Nanobody changes against a type IV Mrr restriction endonuclease domain protein

The target was a restriction endonuclease type IV Mrr domain-containing protein, with this sequence: MEKGRNFRNTASFGKRQEYVVIAELLRRGFDVYQTLVDDQGIDCIIRQERGGELRYLDIQIKARSKECSSKDVGRFAAMNIIDPRPNYFFIFYSEQTNTYWVVPSEDLVKLAYRNKTGKKRVDTASISAMLEQMAQ

The starting nanobody, numbered sequentially like the target, was: QVQLQESGGGLVQAGGSLRLSCAASGSTSRIALMGWYRQAPGKEREFVAGIRRSGSTLYADSVKGRFTISRDNDTVYLQMNSLKPEDTAVYYCAALARASPSSRPFDRYWGQGTQVTVSS

Predicted structure:
Amino acid sequence: MEKGRNFRNTASFGKRQEYVVIAELLRRGFDVYQTLVDDQGIDCIIRQERGGELRYLDIQIKARSKECSSKDVGRFAAMNIIDPRPNYFFIFYSEQTNTYWVVPSEDLVKLAYRNKTGKKRVDTASISAMLEQMAQ
Amino acid sequence: QVQLQESGGGLVQAGGSLRLSCAASGSTSRIALMGWYRQAPGKEREFVAGIRRSGSTLYADSVKGRFTISRDNDTVYLQMNSLKPEDTAVYYCAALARASPSSRPFDRYWGQGTQVTVSS
Repeated sequence: MEKGRNFRNTASFGKRQEYVVIAELLRRGFDVYQTLVDDQGIDCIIRQERGGELRYLDIQIKARSKECSSKDVGRFAAMNIIDPRPNYFFIFYSEQTNTYWVVPSEDLVKLAYRNKTGKKRVDTASISAMLEQMAQ
Repeated sequence: QVQLQESGGGLVQAGGSLRLSCAASGSTSRIALMGWYRQAPGKEREFVAGIRRSGSTLYADSVKGRFTISRDNDTVYLQMNSLKPEDTAVYYCAALARASPSSRPFDRYWGQGTQVTVSS
């Protein structure tokens, strides 16, 4: 019998969800490159060609915790937004409904308020409201 | 474009109740979320309760079962029961609303805040 470790189970769920999202991006025909070290808040990079020019999009993937019991499929943990920029995007994924939301970092940061340490933080309620109003 | 006006703060004894109100005016048709945040001296501003355009509600764990958020048109209420000294803070009404009818992102709007003080 295998014993589940609390930390490993949480980390395994998050990593599995990243692979699910990356696989879906590949199925849709995107050129996807996974980062080896994610200390920059980038889980993968999408290469695009537009008008003959190459463009690289930095992607951070956010998935719901597997221990979350909320029926609100757009509910995600609060987060800090570091270095919002035009080529930086968040993909929110809810496995329960197989729903994806793509949010530019510059849009997400507009929901933020400063916490005690001065960092720009977006709370769960604000993320949920934004996702509810997007066309899914 | 959205203006928020709080009312209902004040001094109350522990175990007592208060009801906060927040009236929104201006371009209110694009409001996606209205709610309440609070900030005690020396502490971070924190989310308390919110109500989405759909009518669904969210609460901070520290207030669940004691606080109830509700909405009547463009006015949002926070019924605060079983108040504790730890609830003492400035309470801010906040809204997320689109700046335009396009699919552009939301902007956050704040009220001026109302003081709630819970004495022992």

Every structure and binding outcome described here was computed rather than measured.

The first variant combined R52G in CDR2 with L96A in CDR3, and its predicted interface was far worse than that of the reference, initially the starting nanobody. R52 had formed salt bridges with target D72 and E132 and rested against S128 and A129, while L96 had touched target L111 and S126. The variant could not be placed reliably. Shrinking both side chains probably removed too much contact surface, though neither change was tested alone.

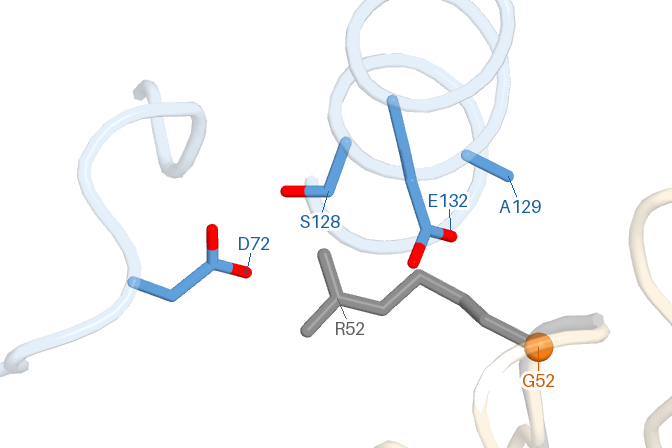
R52G laid onto the earlier pose near target D72, S128, A129 and E132, with the old side chain gray, the new one orange and target residues blue. In every panel, a dashed line is a polar contact in that particular model; the description keeps to bonds found in a majority of the models.

P105Y, in CDR3, produced a loss in predicted binding. The proline had sat against target D107 and K110, and the tyrosine variant had no dependable pose. Proline restricts the backbone, so it may have been shaping the loop as well as touching the target.

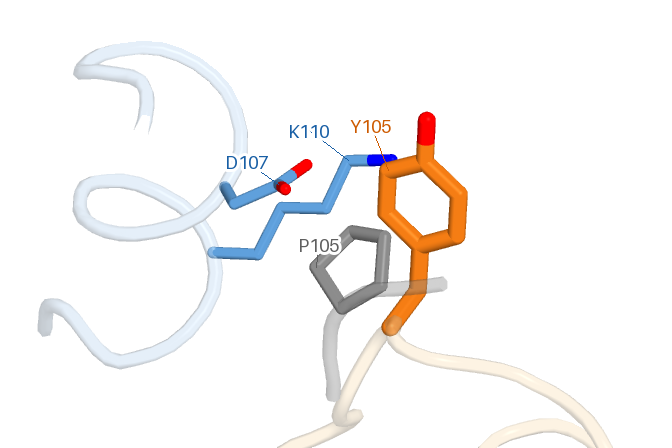
P105Y with target D107 and K110.

Predicted affinity after F106E stood far below that of the reference. This CDR3 phenylalanine had lain against target L111, M130 and Q133, a largely nonpolar helical patch. No convincing complex emerged, plausibly because a carboxylate is costly to bury there.

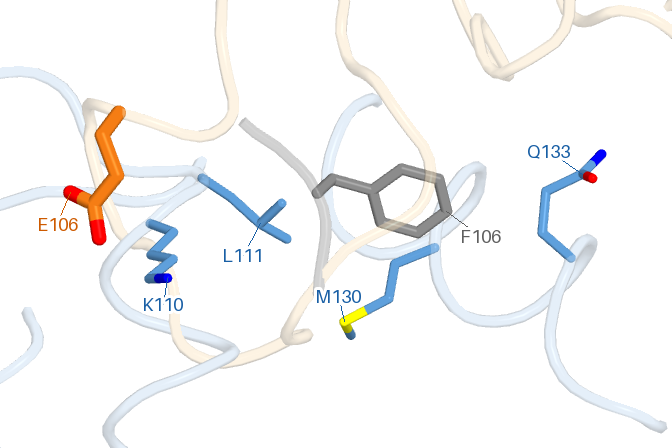
F106E laid onto the earlier pose, with target K110, L111, M130 and Q133.

The modelled interface for L96Q was better than that of the reference. Glutamine kept the leucine's contacts with target L111 and S126 and added hydrogen bonds to S126, including its backbone. An amide can satisfy polar groups that leucine merely covers, which probably outweighed small contact losses at nanobody R52 and P105. This variant became the reference.

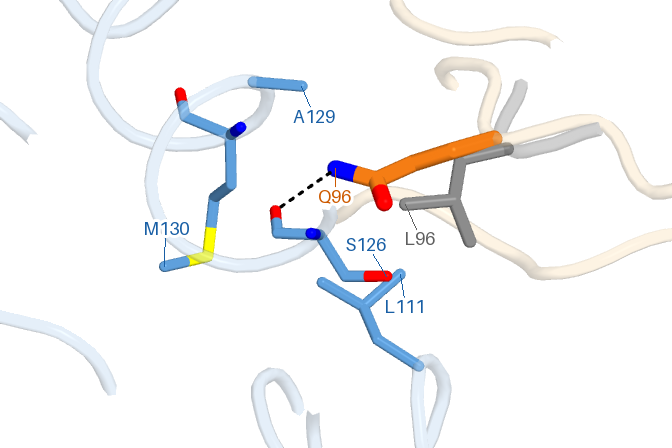
L96Q with target L111, S126, A129 and M130.

Together, L33I in CDR1 and L58Y in CDR2 caused a large loss in predicted binding. Isoleucine touched target A125 and A129 as leucine had. Tyrosine kept the contact with target A125 and added hydrogen bonds to D72 and S128. However, the pose shifted, and nanobody R108 lost its salt bridge to target D123. New hydrogen bonds may not repay a disturbed fit, although either change could have been responsible.

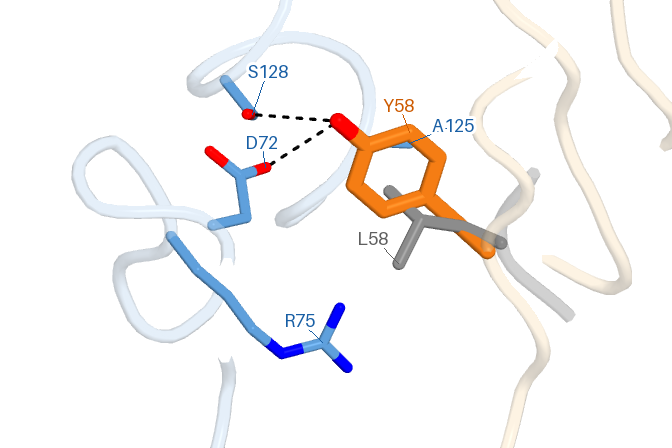
L58Y with target D72, R75, A125 and S128.

After D107Y in the nanobody's CDR3, expected affinity stood above that of the reference. The aspartate had only grazed target K110 and L111, whereas tyrosine settled against K110, and nanobody P105 regained contact with that lysine. An aromatic ring suits the long hydrocarbon stem of lysine, which may explain the gain. Nearer CDR2, nanobody R52 lost its salt bridge to target E132 and gained a hydrogen bond to S128. The new reference carried L96Q and D107Y.

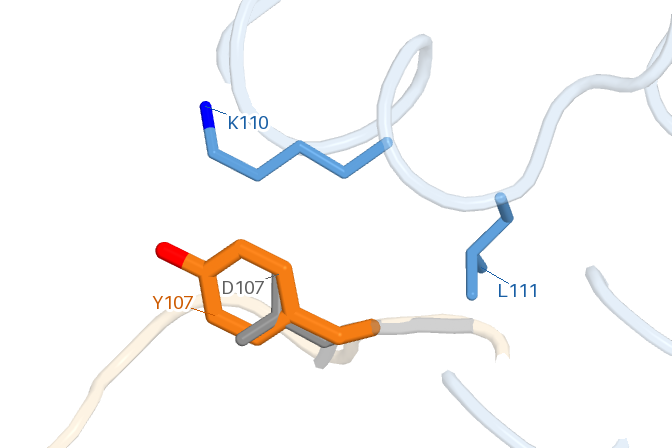
Nanobody D107Y with target K110 and L111.

For S54R in CDR2 with R108P in CDR3, the computed interface was far worse than the reference's. S54 had hydrogen-bonded to target E132. R108 had made a salt bridge to target D123 and hydrogen bonds to S126 and the L111 backbone. The variant found no reliable placement. Proline might have distorted the loop, or arginine might have crowded the serine's site.

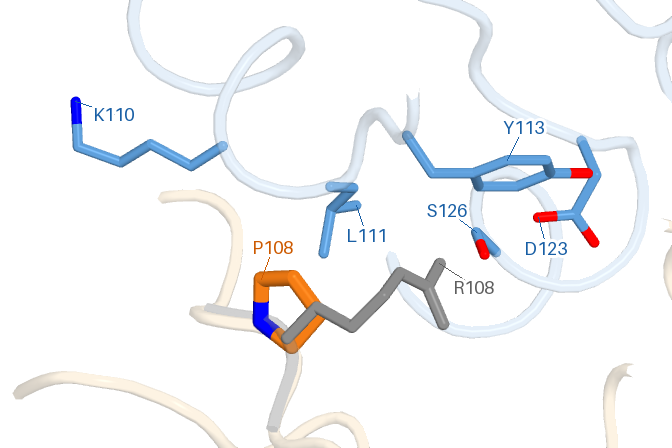
R108P laid onto the earlier pose, with target K110, L111, Y113, D123 and S126.

Pairing S54R with R98F in CDR3 also brought a large predicted loss. S54 had supplied its hydrogen bond to target E132, while R98 had only brushed target Q133. Again the pose was uncertain. The two failures cast suspicion on S54R, despite the acidic residue beside it, but neither isolated it.

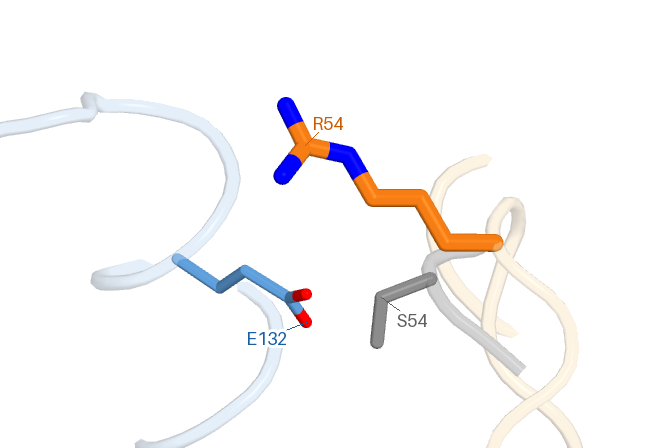
S54R with target E132.

Modelled affinity after F106A with Y107K fell far below that of the reference, and no trustworthy pose remained. Alanine could hardly cover target L111, M130 and Q133 as phenylalanine had, and lysine put a positive charge where tyrosine had met target K110. Either could have contributed.

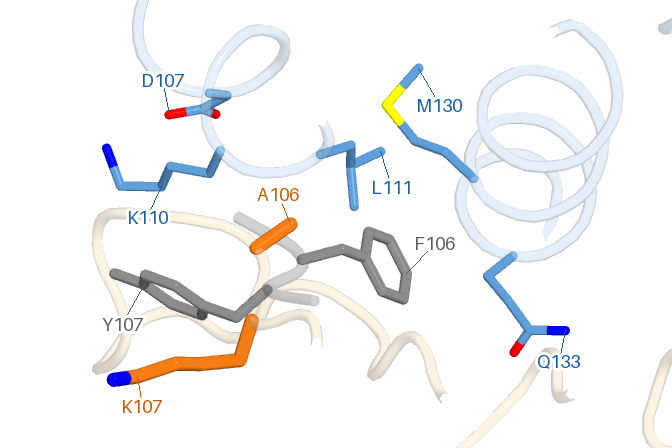
F106A and Y107K laid onto the earlier pose, with target D107, K110, L111, M130 and Q133.

The predicted interface for R104W, in CDR3, was far worse than that of the reference. Arginine had lain against target D107 and formed a salt bridge with it. The tryptophan variant could not be positioned with confidence, suggesting that this acidic spot preferred a flexible, positive partner to a bulky ring.

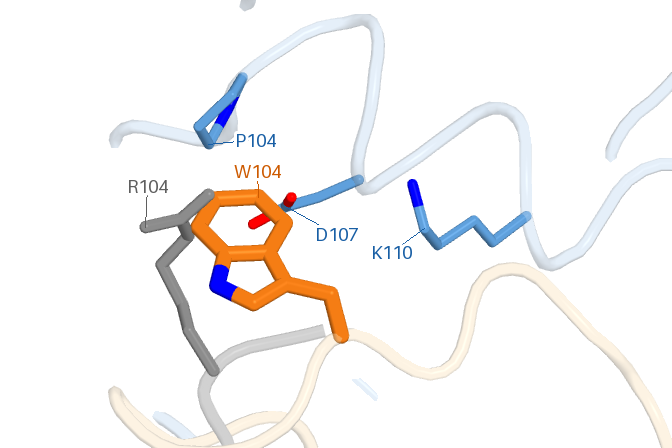
R104W laid onto the earlier pose, with target P104, D107 and K110.

R98D produced a large loss in computed binding and left the pose unresolved. The arginine had made only glancing contact with target Q133, so direct contacts did not explain the result. Reversing the charge may have altered the conformation of CDR3.

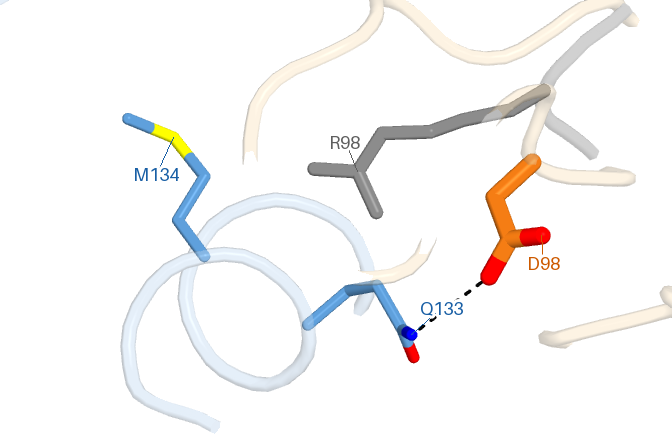
R98D with target Q133 and M134.

With R52L and R108L together, predicted affinity rose above that of the reference. L52 gave up the arginine's salt bridge to target D72 and hydrogen bond to S128, and nestled against S128, A129 and E132. L108 gave up the polar links to target D123, S126 and the L111 backbone, and leaned against L111 instead. Nanobody A32 and Q96 now reached target A129, and Q96 gained a hydrogen bond to the M130 backbone. Closer nonpolar packing apparently outweighed the lost salt bridges, though the credit could not be divided. Both changes joined the reference.

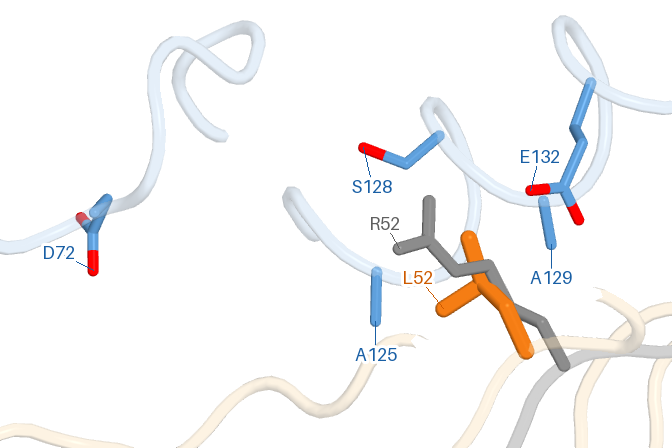
R52L with target D72, A125, S128, A129 and E132.

The modelled interface for Y59N in CDR2 with F106Y was worse than that of the reference. Y59 had scarcely reached target D72, and asparagine made no consistent contact. Y106 kept target Q133 but lost L111 and M130, and nanobody R104 no longer rested against target D107. The added hydroxyl may have suited the nonpolar patch poorly, but a contribution from Y59N could not be excluded.

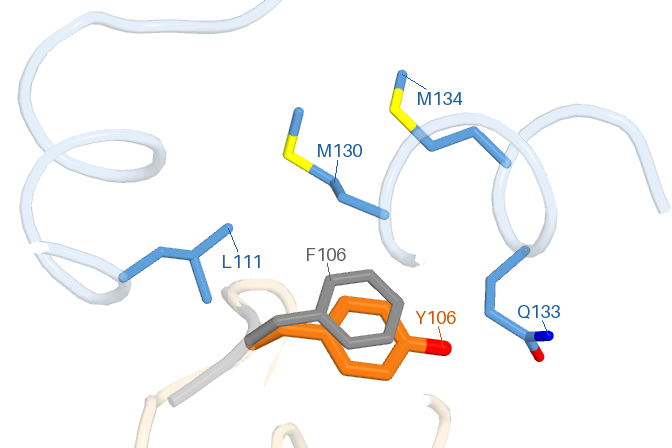
F106Y with target L111, M130, Q133 and M134.

Restoring the original leucine with Q96L caused a large loss in predicted binding. Leucine still touched target L111 and A129, but lost contact with M130 and could not make the glutamine's hydrogen bonds to the S126 and M130 backbone. Nanobody Y37 and L52 also lost contacts. With the earlier gain from L96Q, this pointed to the amide as an anchor on the target helix.

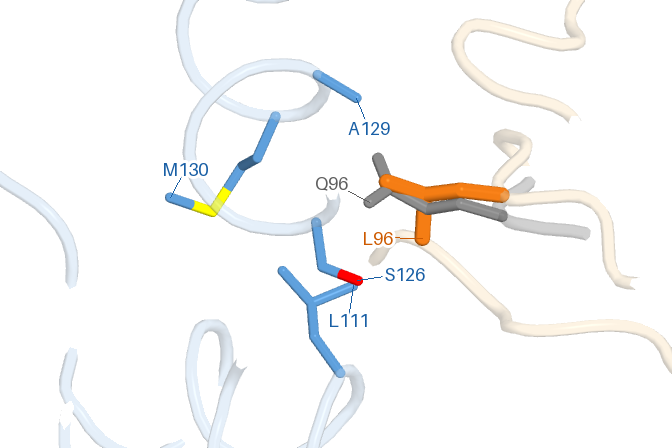
Q96L with target L111, S126, A129 and M130.

Expected affinity after F106V stood far below that of the reference. Valine retained target L111 and M130 but no longer reached Q133, and nanobody L52 and R104 each lost a packing contact. Being nonpolar was apparently insufficient here without the ring's size and reach.

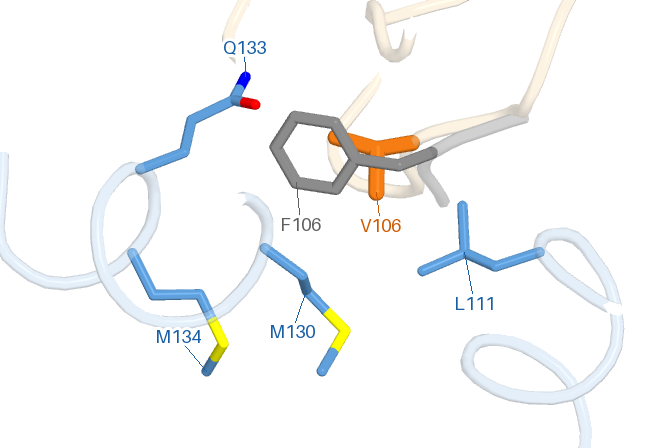
F106V with target L111, M130, Q133 and M134.

The computed interface for L58M was far worse than that of the reference. Methionine touched target R75 and A125 just as leucine had, so its own contacts did not account for the drop. Nanobody A32, L52 and R104 lost packing against target A129, E132 and D107, respectively, hinting at a subtly loosened fit.

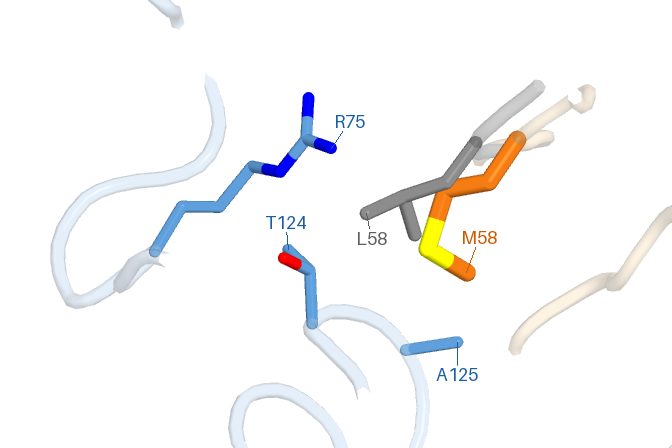
L58M with target R75, T124 and A125.

The best design overall carried R52L, L96Q, D107Y and R108L. It had a confidently modelled interface and was predicted to bind far better than the starting nanobody. Its sequence was: QVQLQESGGGLVQAGGSLRLSCAASGSTSRIALMGWYRQAPGKEREFVAGILRSGSTLYADSVKGRFTISRDNDTVYLQMNSLKPEDTAVYYCAAQARASPSSRPFYLYWGQGTQVTVSS

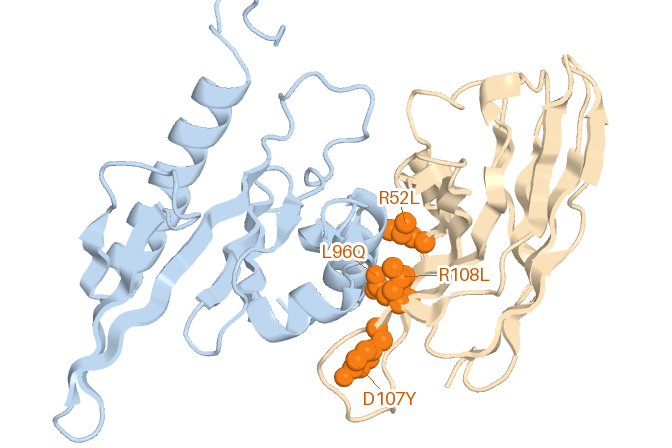
The whole final complex, with the target pale blue, the nanobody pale orange and the side chains that differ from the start as orange spheres.

The predictions favored a binder that fitted closely along the target helix from A125 to Q133 and against neighboring L111. The best-supported choices were glutamine at nanobody position 96, hydrogen-bonding to that helix's backbone, and phenylalanine at 106, spanning target L111, M130 and Q133. Around them, the nanobody did best with R104 facing target D107, with P105 and Y107 against target K110, and with leucine at 58. Leucines at 52 and 108 were favored as a pair. Nanobody S54 kept its hydrogen bond to target E132, and framework Y37, E44, R45, F47 and W110 covered target Y113, N115, K116, D123 and A125, though these framework positions were never varied.

The predictions argued against a smaller or charged residue at nanobody position 106, leucine at 96, bulky rings at 104 or 105, aspartate at 98 and methionine at 58. Arginine at 54 was suspect but never tested alone. They favored judging each polar contact by its effect on the whole fit, since new hydrogen bonds accompanied both gains and losses, and the best design had given up salt bridges for packing.